The target is the UPF0033 domain-containing protein from Brachyspira.

Target sequence: MPDTIKVDTRGMSCSQASFQAKCAAINNIELNTIIEVLVSGHSSCESVIRGCKKYGYEGTFKHIENEDILVTLTKVK

Starting nanobody, numbered sequentially along the chain: EVQLVESGGRLVRTGGSLRLSCAASGFTFSPPVMGWFRQAPGKEREVVAAILRSGGVMTHASFVKGRFTISRDNAKNTVYLQMNSLKPEDTAVYYCAALSFVRGRDRELVMYWGQGTQVTVSS

All structures and binding outcomes here are computed predictions, with no affinity measurements behind them.

## Variant 1

What happens when the starting binder takes L to Y at position 99 and E to R at position 108, both in CDR3?

Result: The pair is predicted to destabilize the complex. Binder L99 packs against target F19, Q20 and C23, and binder E108 against target K6. The variant has no reliable pose, but a buried hydroxyl or a positive charge beside lysine could be costly.

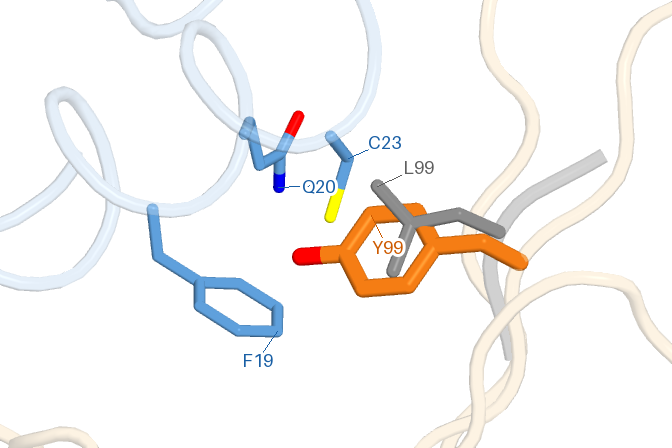
L to Y at position 99, with the old side chain gray, the new one orange, and target F19, Q20 and C23 blue. These views use one predicted model apiece and draw its polar contacts as dashes; the description keeps to bonds found in a majority of the models.

## Variant 2

How does CDR2 respond to A to P at position 50 and L to G at position 52?

Result: Affinity is expected to fall sharply. In the parent, still the starting design, A50 touches target F19 and L52 touches target I26. New contacts are uncertain; proline may distort the backbone, while glycine removes a hydrophobic side chain.

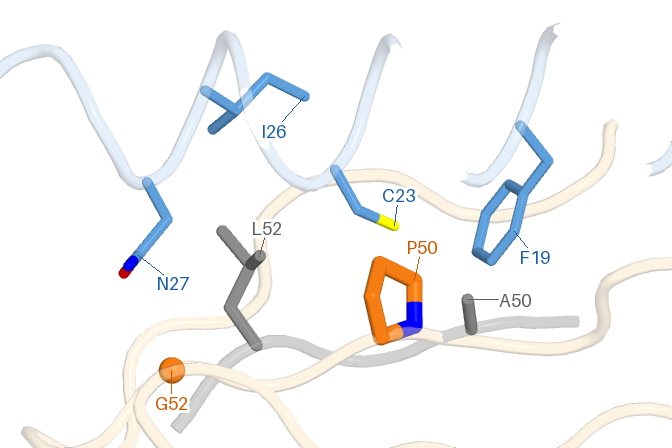
A to P at position 50 and L to G at position 52, with target F19 and I26.

## Variant 3

What follows from V to A at position 33 in CDR1 and D to W at position 106 in CDR3?

Result: These substitutions are predicted to be very harmful. Binder V33 rests on target C23, whereas binder D106 has no steady partner. Alanine may leave a gap, though without a dependable pose tryptophan remains suspect too.

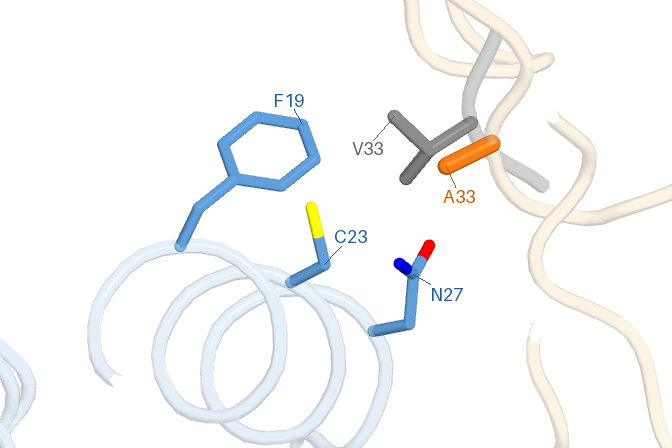
V to A at position 33, with target F19, C23 and N27.

## Variant 4

What do L to R at position 99 and M to A at position 111 do?

Result: They are predicted to destabilize the complex greatly. Both parent CDR3 residues cover target F19 and Q20. The variant cannot be placed confidently, but burying a charge against phenylalanine is a plausible penalty.

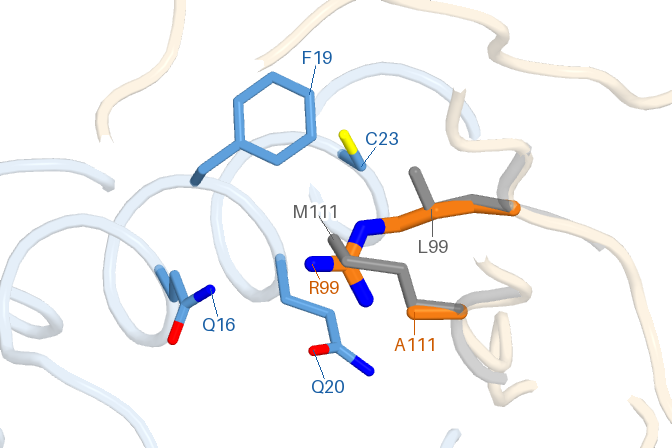
L to R at position 99 and M to A at position 111, overlaid on the parent's pose beside target F19 and Q20.

## Variant 5

How does the binder fare with F to S at position 29, L to V at position 99 and M to R at position 111?

Result: The trio is expected to reduce affinity. Binder F29, in CDR1, makes no lasting target contact. No clear pose emerges, but shorter valine and charged arginine may cover target F19 less well.

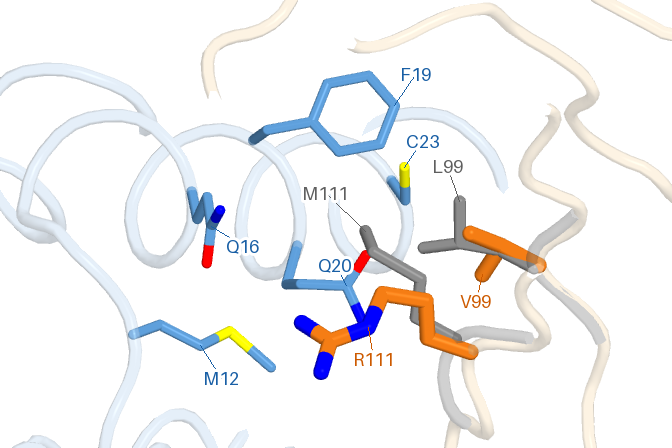
L to V at position 99 and M to R at position 111, with target F19 and Q20.

## Variant 6

What about A to W at position 50, R to G at position 107 and E to Y at position 108?

Result: This set is predicted to be harmful. The parent's A50 meets target F19, while its R107 backbone and E108 engage target K6. Tryptophan could crowd the interface and glycine could loosen CDR3, although the new arrangement is unresolved.

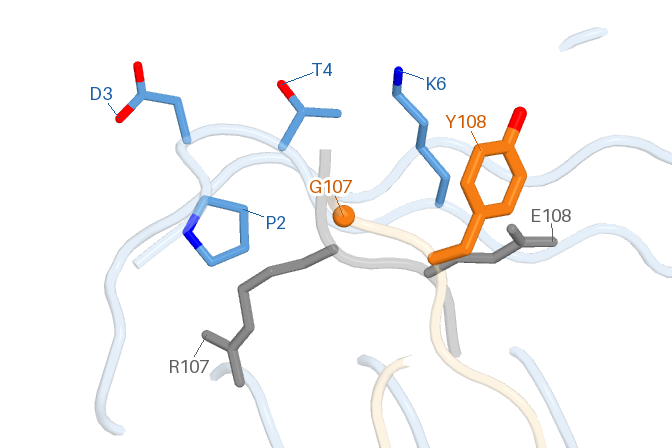
R to G at position 107 and E to Y at position 108, with target T4 and K6.

## Variant 7

What is the effect of E to A at position 108 and L to I at position 109?

Result: A large loss of affinity is expected. Binder E108 lies against target K6; binder L109 hydrogen-bonds to that lysine's backbone and packs against target C23 and A24. Alanine's short reach or isoleucine's branching near the backbone may spoil this fit, but no trustworthy pose distinguishes them.

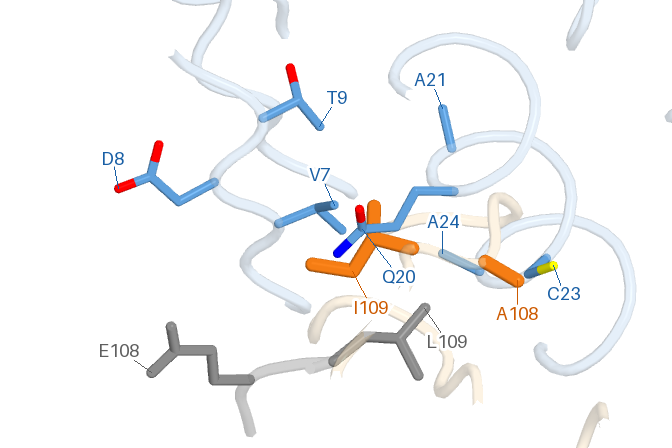
E to A at position 108 and L to I at position 109, overlaid on the parent's pose near target C23 and A24.

## Variant 8

How do L to V at position 109 and M to R at position 111 compare with the parent?

Result: They are predicted to be strongly destabilizing. The new contacts are unknown. Valine may fall short of target C23 and A24, and arginine brings charge where methionine covers target F19.

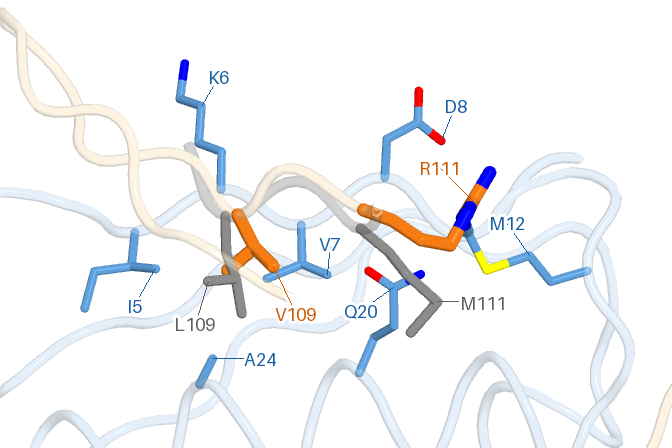
L to V at position 109 and M to R at position 111, with target K6, Q20 and A24.

## Variant 9

What if CDR3 takes L to H at position 99, E to L at position 108 and L to Y at position 109?

Result: The combination is expected to reduce affinity. Both parent leucines touch target C23, and the glutamate touches target K6. Histidine may be too polar or tyrosine too large, though no convincing pose confirms either.

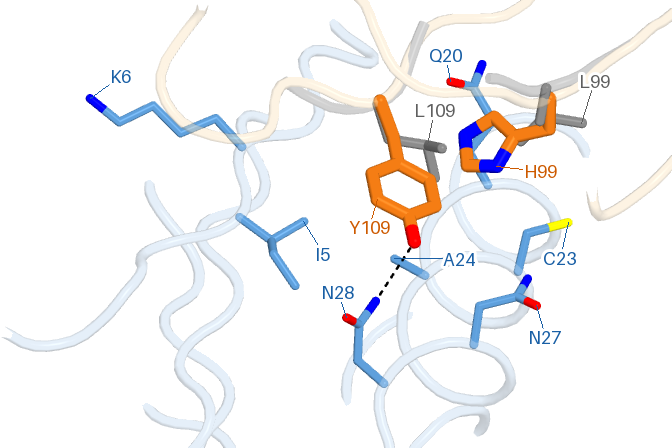
L to H at position 99 and L to Y at position 109, with target Q20, C23 and A24.

## Variant 10

What comes of L to F at position 99 with M to A at position 111?

Result: The pair is predicted to stabilize the complex and becomes the parent. Binder F99 keeps the contacts with target F19, Q20 and C23, while binder A111 only grazes target Q20. Variant 4 differs solely in having arginine at 99, so this site appears to prefer a hydrophobic ring to a charge. The gain over the start cannot be assigned to either substitution alone.

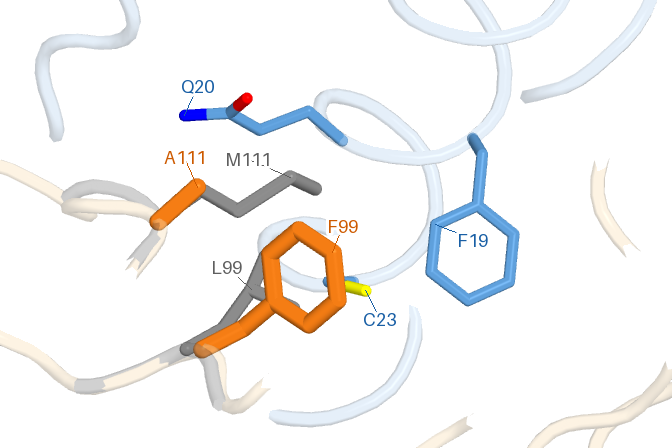
L to F at position 99 and M to A at position 111, with target F19, Q20 and C23.

## Variant 11

How does this parent respond to M to I at position 58 in CDR2 and E to Y at position 108?

Result: The change is predicted to be harmful. Binder I58 retains target F19 and I26 but loses K22 and C23. Binder Y108 still meets target K6, while the binder's L109 backbone loses a hydrogen bond to target Q20. Which difference matters is unclear.

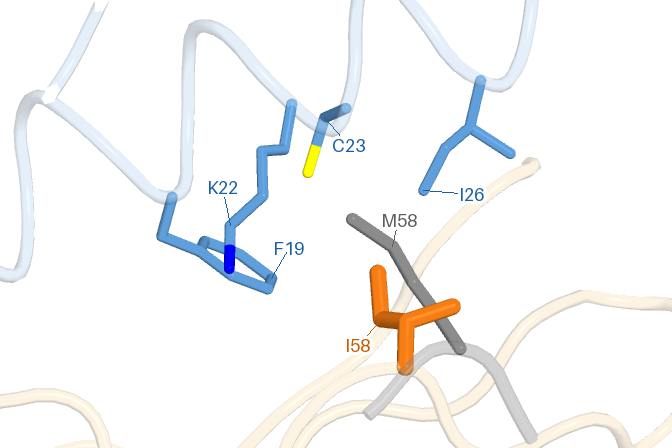
M to I at position 58, with target F19, K22, C23 and I26.

## Variant 12

What follows from L to F at position 52, R to W at position 105 and R to Q at position 107?

Result: They are expected to reduce affinity greatly. In the parent, L52 touches target I26, R105 has no consistent partner, and R107 lies against target I5 while pairing backbones with target T4 and K6. Added aromatic bulk may interfere, but the pose is too uncertain to tell.

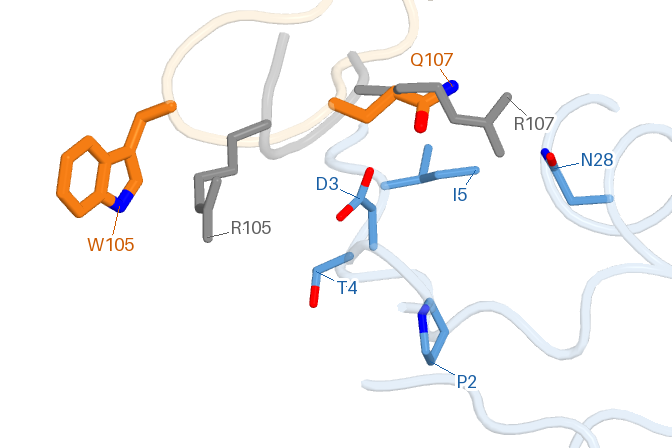
R to W at position 105 and R to Q at position 107, with target D3, T4 and I5.

## Variant 13

What do F to M at position 99 and R to P at position 107 change?

Result: They are predicted to be harmless but offer no gain, so the parent stays. Binder M99 keeps target F19, Q20 and C23, suggesting that a ring is optional. Binder P107 holds the backbone bond to target K6 but gives up T4 and I5. Binder D106 picks up target T4, and binder L109 loses its bond to target Q20.

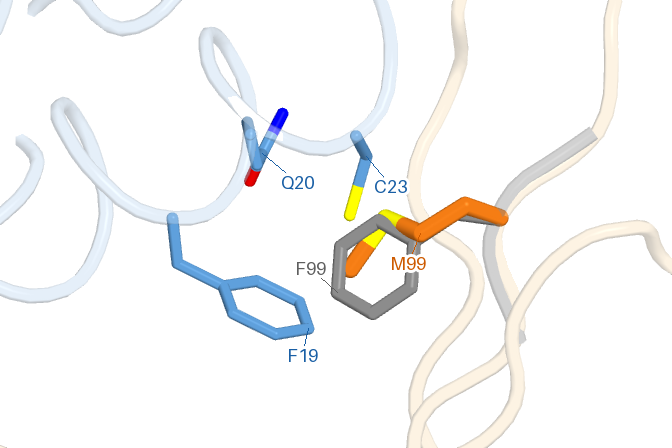
F to M at position 99, with target F19, Q20 and C23.

## Variant 14

How do T to W at position 59 in CDR2 and R to H at position 107 fare?

Result: A less stable complex is predicted. Binder W59 reaches target K22 as well as F19, while binder H107 keeps both backbone bonds but loses target I5. Binder L109 trades target A24 for V7 and loses its bond to target Q20; binder F101 takes up A24. These mixed changes do not explain the decline.

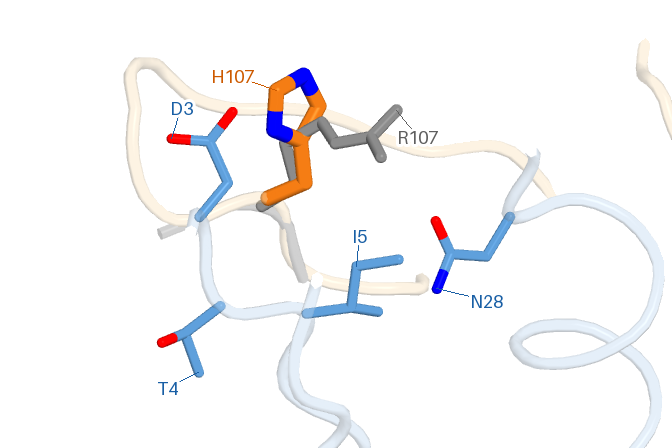
R to H at position 107, with target D3, T4 and I5.

## Variant 15

What happens with A to D at position 50, M to I at position 58 and V to N at position 110?

Result: The set is predicted to be severely harmful. Binder A50 and M58 both contact target F19, while binder V110 only brushes target Q20. No firm pose is available, but a carboxylate against the F19 ring is a likely liability.

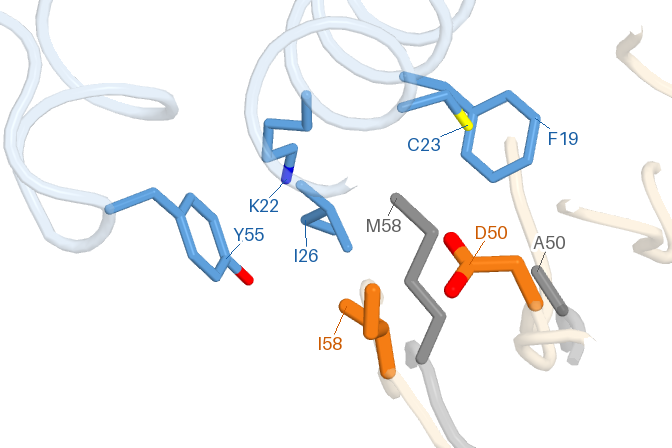
A to D at position 50 and M to I at position 58, with target F19, K22 and I26.

## Variant 16

What about V to L at position 33 with R to A at position 105?

Result: Affinity is expected to drop steeply. Binder V33 touches target C23, and binder R105 lacks a stable target contact. Together with variant 3, this suggests a narrow size preference at 33, though both variants carry a second substitution and neither docks clearly.

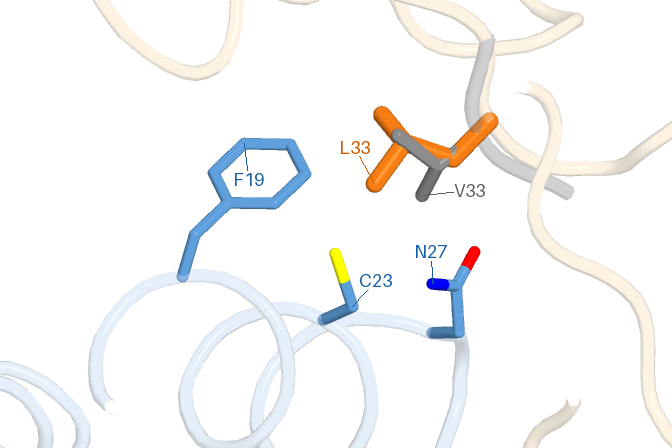
V to L at position 33, with target F19, C23 and N27.

## Variant 17

What if CDR3 takes D to S at position 106, R to T at position 107 and E to Y at position 108?

Result: The three are expected to enhance affinity and are carried forward. All still contact target K6, although binder S106 loses aspartate's salt bridge and binder T107 gives up target T4 and I5. Binder F101 gains target A24, and binder L109 shifts from A24 to target V7, losing its bond to target Q20. Those shifts also occur in variant 14, so they cannot alone explain the gain. Tyrosine may suit the lysine's hydrocarbon stem, but variant 11 shows it is no guarantee.

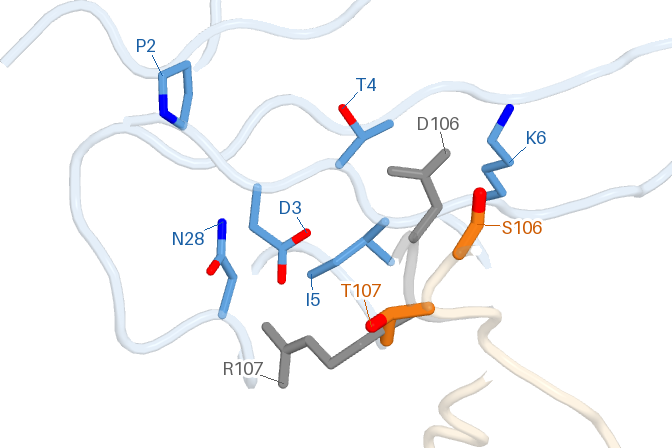
D to S at position 106 and R to T at position 107, with target T4, I5 and K6.

## Variant 18

What is the effect of M to L at position 58 and F to I at position 99?

Result: Predicted stability is about unchanged, and the parent is kept. Binder L58 touches only target I26, and binder I99 keeps target F19 and C23 but loses Q20. Among other shifts, target F19 exchanges binder V47 for V33, and binder F37 gains target Q16, perhaps compensating.

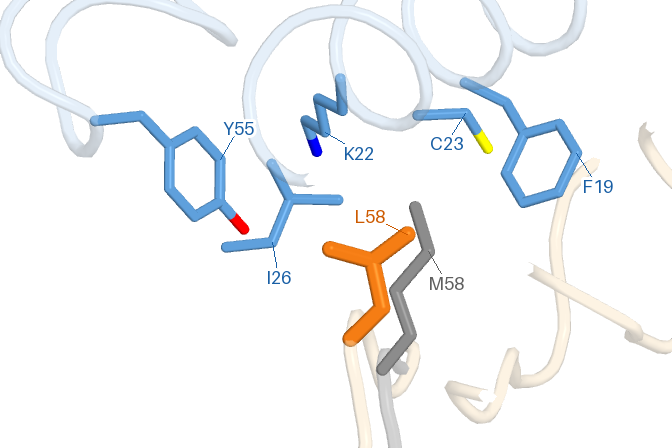
M to L at position 58, with target F19, K22, C23 and I26.

## What the predictions favor

The best design is variant 17, which also carries the substitutions of variant 10. It is predicted to form a far more stable complex than the start, with moderate confidence in its interface.

Final sequence: EVQLVESGGRLVRTGGSLRLSCAASGFTFSPPVMGWFRQAPGKEREVVAAILRSGGVMTHASFVKGRFTISRDNAKNTVYLQMNSLKPEDTAVYYCAAFSFVRGRSTYLVAYWGQGTQVTVSS

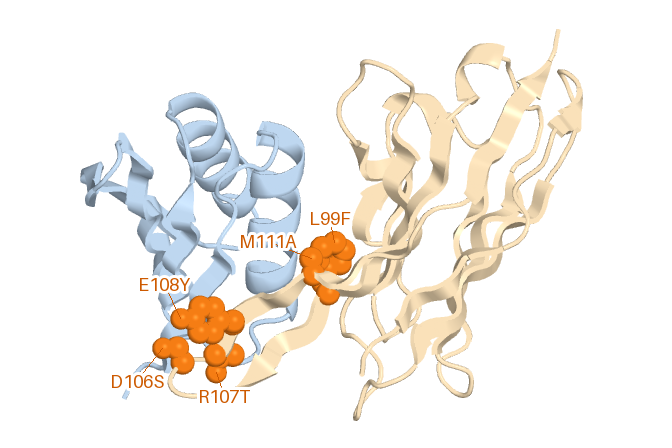
The final complex, with the target pale blue, the binder pale orange and side chains that differ from the start as orange spheres.

The predictions favor hydrophobic cover for the target's helical F19, C23 and I26, supplied by binder V33, F37, V47, A50, L52, M58 and F99. Binder position 99 suits a sizeable nonpolar residue: phenylalanine alongside A111, with methionine or isoleucine tolerated in the combinations tried.

They also favor a CDR3 that pairs with the target strand at K6 through the backbone of binder positions 107 and 109. Uncharged S106, T107 and Y108 work as a group, with L109 and F101 bridging strand and helix. Binder R103 adds a salt bridge to target D3.

Charged side chains at binder positions 50, 99 and 111, facing target F19, appear best avoided, as do replacements of binder V33, A50, L52 and L109. Because every variant combines substitutions, these preferences remain inferences.